Scientist: The target is endolysin, and the binder is a small designed protein of 76 residues.
Target sequence: MRTSQRGIDLIKSFEGLRLSAYQDSVGVWTIGYGTTRGVTRYMTITVEQAERMLSNDIQRFEPELDRLAKVPLNQNQWDALMSFVYNLGAANLASSTLLKLLNKGDYQGAADQFPRWVNAGGKRLDGLVKRRAAERALFLEPLS
Starting binder, the first template: MKYDFSDDSMLKKMSNEELKAVAKELHKLAISAKSNEDYIKYVRLLRKLGEYALKNDIAPIFRDFPELFSFPRIPK

The predicted pose of the binder on its target:
């Protein structure tokens, strides 16, 4: 399945946009909506380049979600999980109780696991609390 | 101990219990790192271990330690 524009917009809303390379809190060169591959000091990009980089990054993760989820996903559930995977990586999803419950067909139980993923580097981050809440809300939202 | 995860040869020799112990050690080293160079080194090793676990369908062995791979930004 492909991530919808709504899923892409969710990722954009939490990753933010930077058009000049910067070092994150631990010195990793970063640009665009969080791209790190091939990023060097003094690199600059356009908004169009940032969007292509994001699309390419998302496309690398889509096969991993496809392999991990053993139950049907609607578009909202896919987009929510893609935002989760983009942020935390497929290894975190693969190790999660979230995925265990999802693959048992317990969609509500899986949704209730999003709020547990609010720590990075041993610290609770308010930005992750907000992101997990938005992802859970999308995951639970019925298709219209 | 010096870990080289450039390929899977070291990881393939480890039992599931050894993999969990190494992941916990690397996580502790990463969060306590005093330099960016050490932090990046340990986070990259953790990510290689996580990729190995994902590729070999053994990631669930870490379910009791959900924070092990939770670091700001992953390589994209």
Every structure and every change in binding discussed here is a computer model's prediction, not a laboratory observation. The first variant changes the binder's residue 73, in the loop near its C-terminal end: Arg73→Asn. What happens?

Colleague: This swap is predicted to boost binding by a large margin, so Asn73 joins the template. The old arginine makes a salt bridge with the target's Glu15 and also hydrogen-bonds to that residue's backbone. Asparagine gives both up and instead hydrogen-bonds to the target's Asp24 and Thr30, resting against them too. Nearby, the binder's Lys76 gains a backbone hydrogen bond with Thr36. A likely reason is that a short, polar, uncharged side chain suits this spot better than a long charged one, even one with a partner.

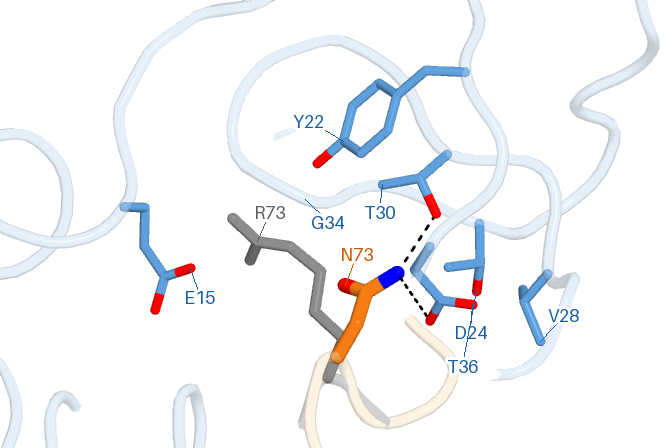
Arg73→Asn, with the old side chain in gray, the new one in orange and the target's Glu15, Tyr22, Asp24, Val28, Thr30, Gly34 and Thr36 in blue. Each close-up shows one of several predicted models, with close polar atoms joined by dashes; the discussion ignores those that don't recur across predictions.

Scientist: Next is the binder's fourth helix. What does Ala59→Gly do?

Colleague: Predicted binding stays about level, and the template keeps Ala59. The alanine's methyl group sits against the target's Ala94 and Ser95, and glycine leaves only a trace of that contact. The methyl group probably contributes little by itself.

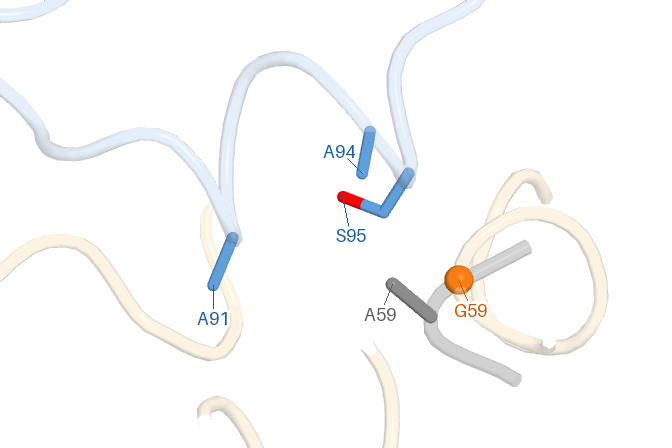
Ala59→Gly, shown with the target's Ala91, Ala94 and Ser95.

Scientist: In the third helix, how does Val43→Gln fare?

Colleague: It is expected to hurt, so valine stays. Both side chains lie against the target's Val26, but glutamine puts a polar group where a greasy one was, which may be a poorer match for that valine. The modelled losses appear further off: the binder's Ser70 no longer hydrogen-bonds to Asn92 or, through its backbone, to Gly121, and Glu67 drops its bond to the backbone of Val118. Ile74 does pick up contact with Gly89. Whether the swap itself causes those distant shifts is unclear.

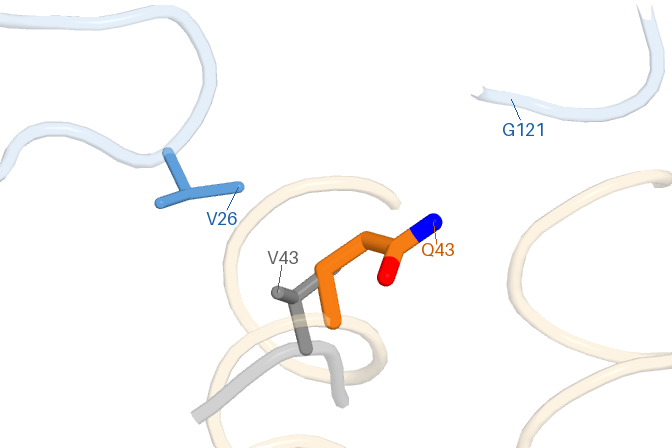
Val43→Gln, shown with the target's Val26 and Gly121.

Scientist: Residue 63 is in the loop after the fourth helix. What about Arg63→Asn?

Colleague: This one is predicted to diminish binding, and the template is unchanged. The arginine stretches over the target's Ser96, Thr97 and Lys100, although its positive charge lies close to the lysine's. Asparagine escapes that like-charge pairing and hydrogen-bonds to the backbone of Ser95, but it loses the broad contact. The arginine's length probably matters more here than the awkward charge.

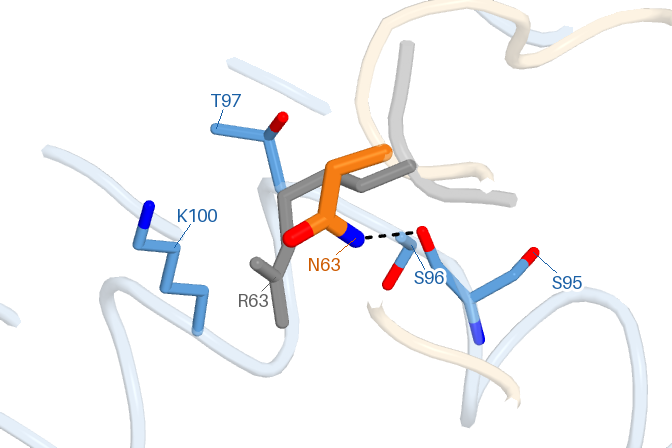
Arg63→Asn, shown with the target's Ser95, Ser96, Thr97 and Lys100.

Scientist: Further along the same loop, what does Ser70→Arg do?

Colleague: It is expected to hurt badly, and serine remains. In the template, Ser70 hydrogen-bonds to the target's Asn92 and pairs backbone to backbone with Gly121. With arginine, the model can't settle on a dependable arrangement, so there are no new contacts worth reading. One plausible cause is size: arginine is far bulkier than serine.

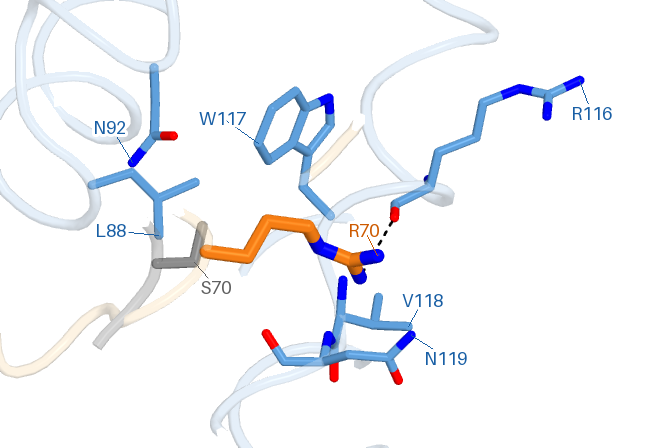
Ser70→Arg, shown with the target's Leu88, Asn92, Arg116, Trp117, Val118 and Asn119.

Scientist: Back to residue 73, now an asparagine. How about Asn73→Tyr?

Colleague: A large drop in binding is predicted, so Asn73 stays. The hydrogen bonds to the target's Asp24 and Thr30 vanish, and the tyrosine only grazes Thr36. Its neighbors suffer as well: Ser70 loses its bond to Asn92, Ile74 comes away from Phe61, and Lys76 loses its backbone bond with Thr36. Tyrosine can hydrogen-bond too, so its large ring is the likelier problem.

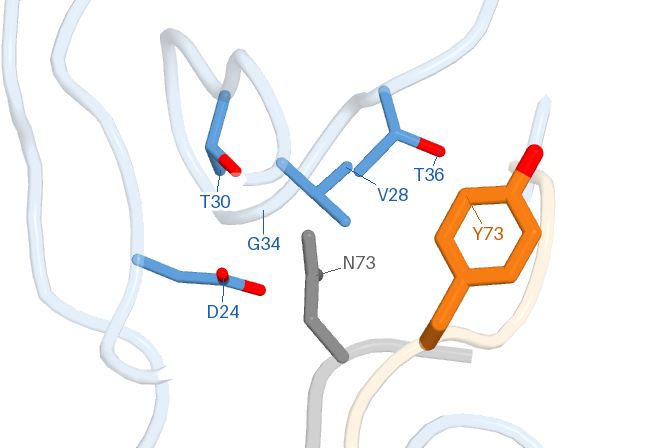
Asn73→Tyr, shown with the target's Asp24, Val28, Thr30, Gly34 and Thr36.

Scientist: At the binder's very last residue, what follows from Lys76→Tyr?

Colleague: Binding is predicted to fall sharply, and the lysine is kept. Lys76 lies against the target's Gly34, Asp57, Phe61 and Tyr86, its side chain hydrogen-bonds to the backbone of Tyr86, and its own backbone bonds with Thr36 and Arg37. The tyrosine keeps only the contact with Phe61. Pro75 gains contact with Thr36, but Ser70 and Asn73 lose their hydrogen bonds to Asn92, Asp24 and Thr30. Lysine's positive charge near Asp57 is probably part of what is missed.

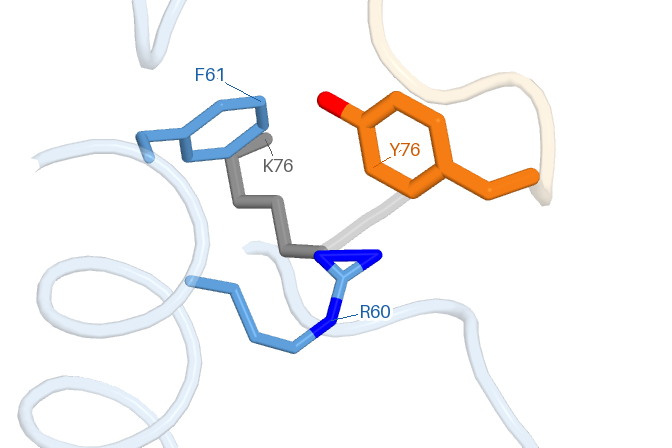
Lys76→Tyr, with the old binder laid onto the new pose, shown with the target's Arg60 and Phe61.

Scientist: And one residue earlier, Pro75→Gly?

Colleague: That variant is expected to hurt, so the proline stays. Neither residue does more than brush the target, so the direct contacts explain little. The changes are next door: Lys76 gains a salt bridge with Glu15, while Asn73 loses its bond to Thr30 and Ile74 comes away from Phe61 and Leu88. Glycine is much more flexible than proline, which may let this stretch of loop drift.

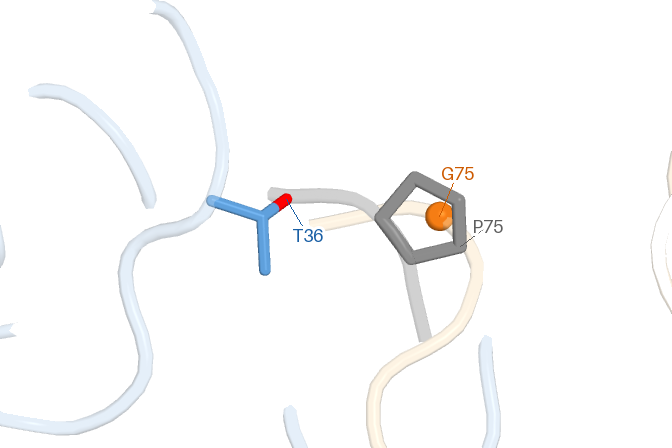
Pro75→Gly, shown with the target's Thr36.

Scientist: Residue 59 again, this time with a large side chain: Ala59→Phe?

Colleague: It is predicted to diminish binding greatly, and alanine stays. Where Ala59 rests on the target's Ala94 and Ser95, the phenylalanine variant gives no pose that can be trusted. Since glycine is tolerated here, the trouble is probably bulk.

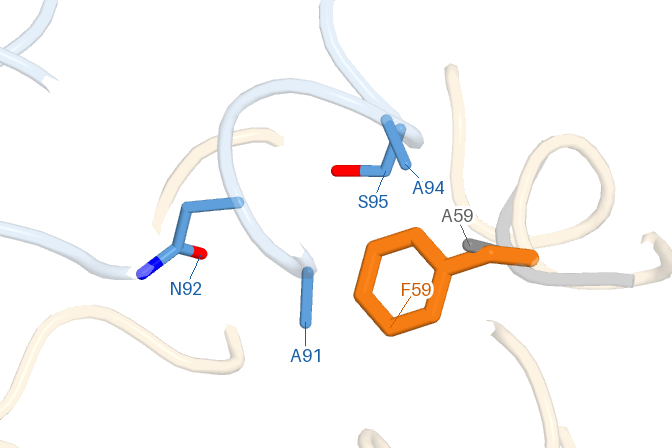
Ala59→Phe, shown with the target's Ala91, Asn92, Ala94 and Ser95.

Scientist: In the third helix, what does Gly50→Arg do?

Colleague: The predicted harm is large, and the glycine is retained. Gly50 makes only faint contact with the target's Ala91, so it has little to lose directly. With arginine, however, the modelled complex becomes unreliable. A long charged side chain probably doesn't fit where the template has none at all.

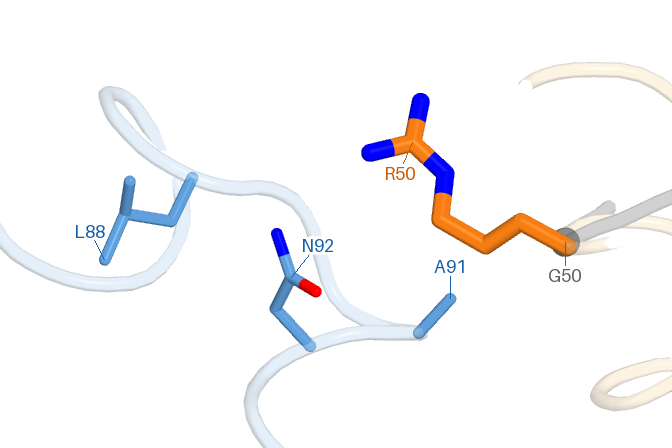
Gly50→Arg, shown with the target's Leu88, Ala91 and Asn92.

Scientist: For the loop's Phe69, what is the effect of Phe69→Arg?

Colleague: Binding is predicted to weaken, so Phe69 stays. The phenylalanine lies lightly against the target's Ala91 and Asn92. The arginine moves onto Trp117, with its charge near that of the target's Arg116, and the binder's Glu67 loses its contact with Trp117 and its bonds to the backbone of Val118 and Asn119. Repulsion between the two arginines is a reasonable suspect.

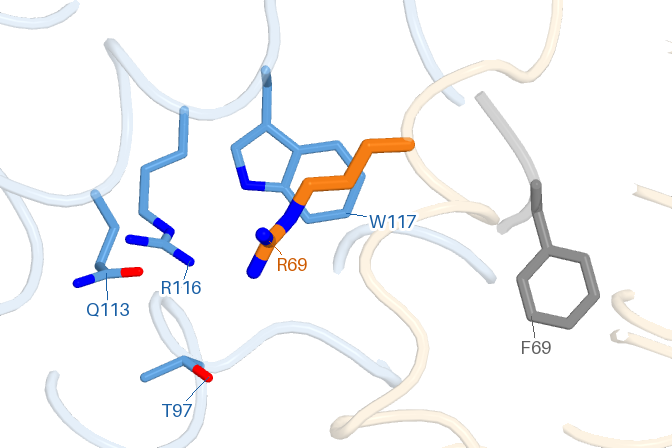
Phe69→Arg, with the old binder laid onto the new pose, shown with the target's Thr97, Gln113, Arg116 and Trp117.

Scientist: Third helix once more: Leu54→Ala?

Colleague: This is expected to hurt a great deal, and leucine stays. Leu54 packs against the target's Ala90, and after the swap no clear binding arrangement emerges. Alanine is also nonpolar but much smaller, so the loss of greasy bulk is the probable reason.

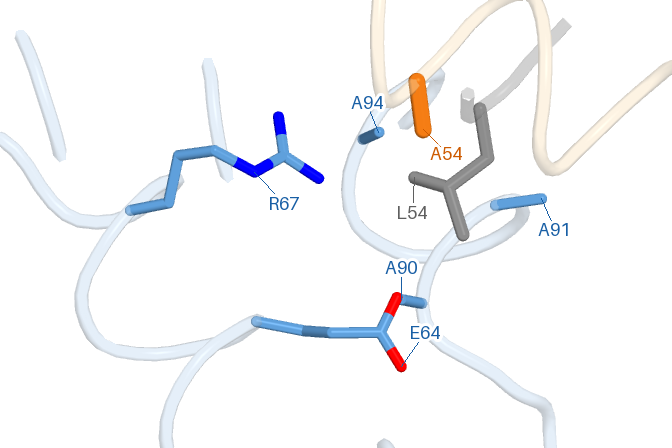
Leu54→Ala, shown with the target's Glu64, Arg67, Ala90, Ala91 and Ala94.

Scientist: Now the loop's Glu67. What does reversing its charge do, Glu67→Lys?

Colleague: It is predicted to diminish binding, and the template keeps Glu67. The glutamate touches the target's Trp117 and Asn119 and hydrogen-bonds to Asn119 and to the backbone of Val118 and Asn119. Lysine keeps only the contact with Asn119, and Arg63 loses its touch on Ser96. Lysine's positive charge may simply sit badly at this spot.

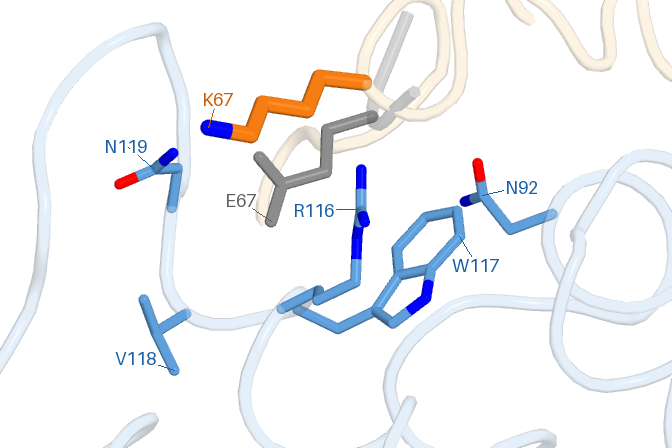
Glu67→Lys, shown with the target's Asn92, Arg116, Trp117, Val118 and Asn119.

Scientist: What if the same side chain is cut short instead, Glu67→Ala?

Colleague: Here the swap is predicted to boost binding, plainly though not hugely, and Ala67 enters the template beside Asn73. The contacts don't explain it: alanine gives up all of the glutamate's hydrogen bonds and only skims the target's Asn92 and Trp117. Those bonds therefore seem to be worth little in the model. Perhaps burying a charged group costs more here than its contacts repay.

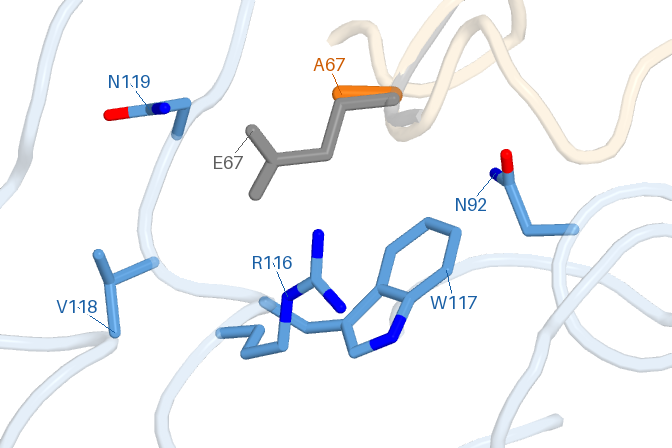
Glu67→Ala, shown with the target's Asn92, Arg116, Trp117, Val118 and Asn119.

Scientist: With both changes in place, how does Phe69→Leu do?

Colleague: It is expected to hurt, so phenylalanine stays. The backbone hydrogen bond to the target's Asn92 survives. Elsewhere the contacts shift both ways: Val43 and Arg44 gain contacts with Val26 and Leu54 gains Ala91, while Leu54 loses Leu68, Arg63 loses Ser96 and Ser70 loses its bond to Asn92. Leucine is greasy but lacks the flat aromatic ring, which may be what counts.

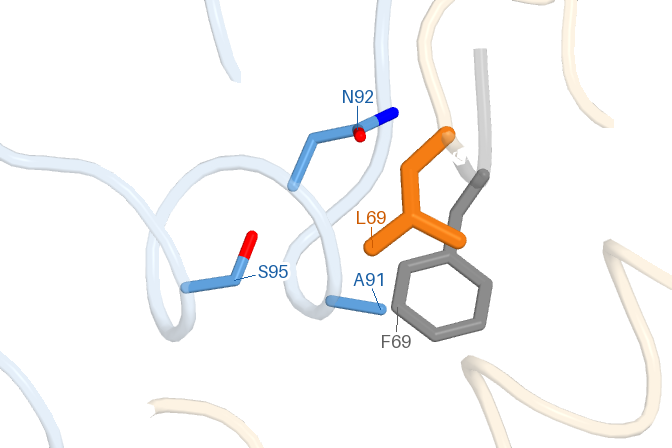
Phe69→Leu, shown with the target's Ala91, Asn92 and Ser95.

Scientist: And Ile74→Asp, near the end of the loop?

Colleague: Predicted binding drops steeply, and Ile74 remains. The isoleucine sits on the target's Phe61 and Leu88; the aspartate leaves both and barely meets Tyr22. Hydrogen bonds from Ser70 to Asn92 and from Asn73 to Asp24 and Thr30 go as well. A charged group is probably a poor replacement for a greasy one against such nonpolar neighbors.

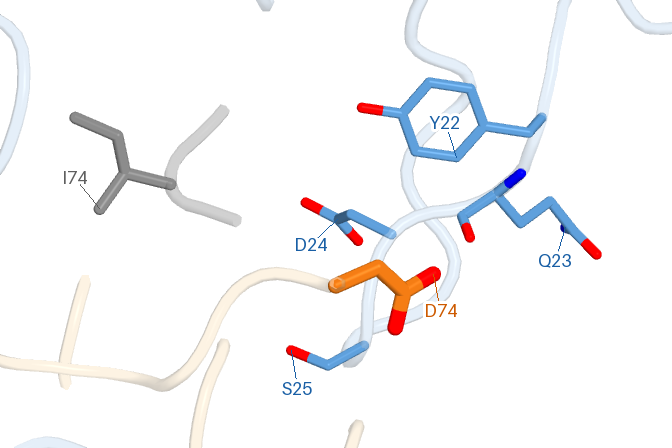
Ile74→Asp, with the old binder laid onto the new pose, shown with the target's Tyr22, Gln23, Asp24 and Ser25.

Scientist: That completes the trials. Which design comes out best?

Colleague: The template carrying Arg73→Asn and Glu67→Ala. It is predicted to bind far better than the starting design, and its modelled interface is a confident one. Whether it binds in reality is unknown.
Best design: MKYDFSDDSMLKKMSNEELKAVAKELHKLAISAKSNEDYIKYVRLLRKLGEYALKNDIAPIFRDFPALFSFPNIPK

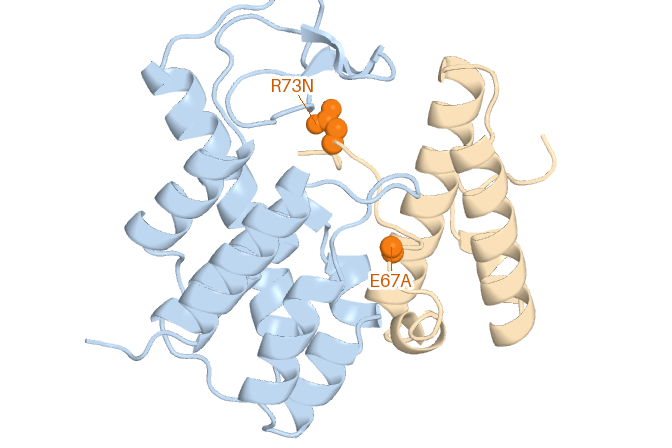
The whole final complex, with the target in pale blue, the binder in pale orange and the side chains that differ from the start as orange spheres.

Scientist: So what does this target want from a binder?

Colleague: The predictions favor greasy side chains at two places: Leu54 against the target's Ala90, and Ile74 against Phe61 and Leu88. Shrinking the first or charging the second is predicted to be very damaging. Position 69 favors phenylalanine over both leucine and arginine, and position 43 favors valine over glutamine, by smaller margins.

Polar groups need the right size. Asn73, facing Asp24 and Thr30, is preferred to both arginine and tyrosine. Ser70 should stay small beside Asn92 and Gly121. Lys76 is worth keeping near Asp57 and Tyr86, and Arg63 for its reach across Ser96, Thr97 and Lys100.

Avoid bulk at positions 50 and 59, where the template has glycine and alanine; at 59, glycine does about as well. Keep Pro75, though its role seems indirect. At 67, alanine is favored over glutamate, and glutamate over lysine, for reasons the contacts leave open. The broader lesson is that adding up hydrogen bonds and salt bridges can mislead: both swaps in the final design give up such bonds, yet both are predicted to help.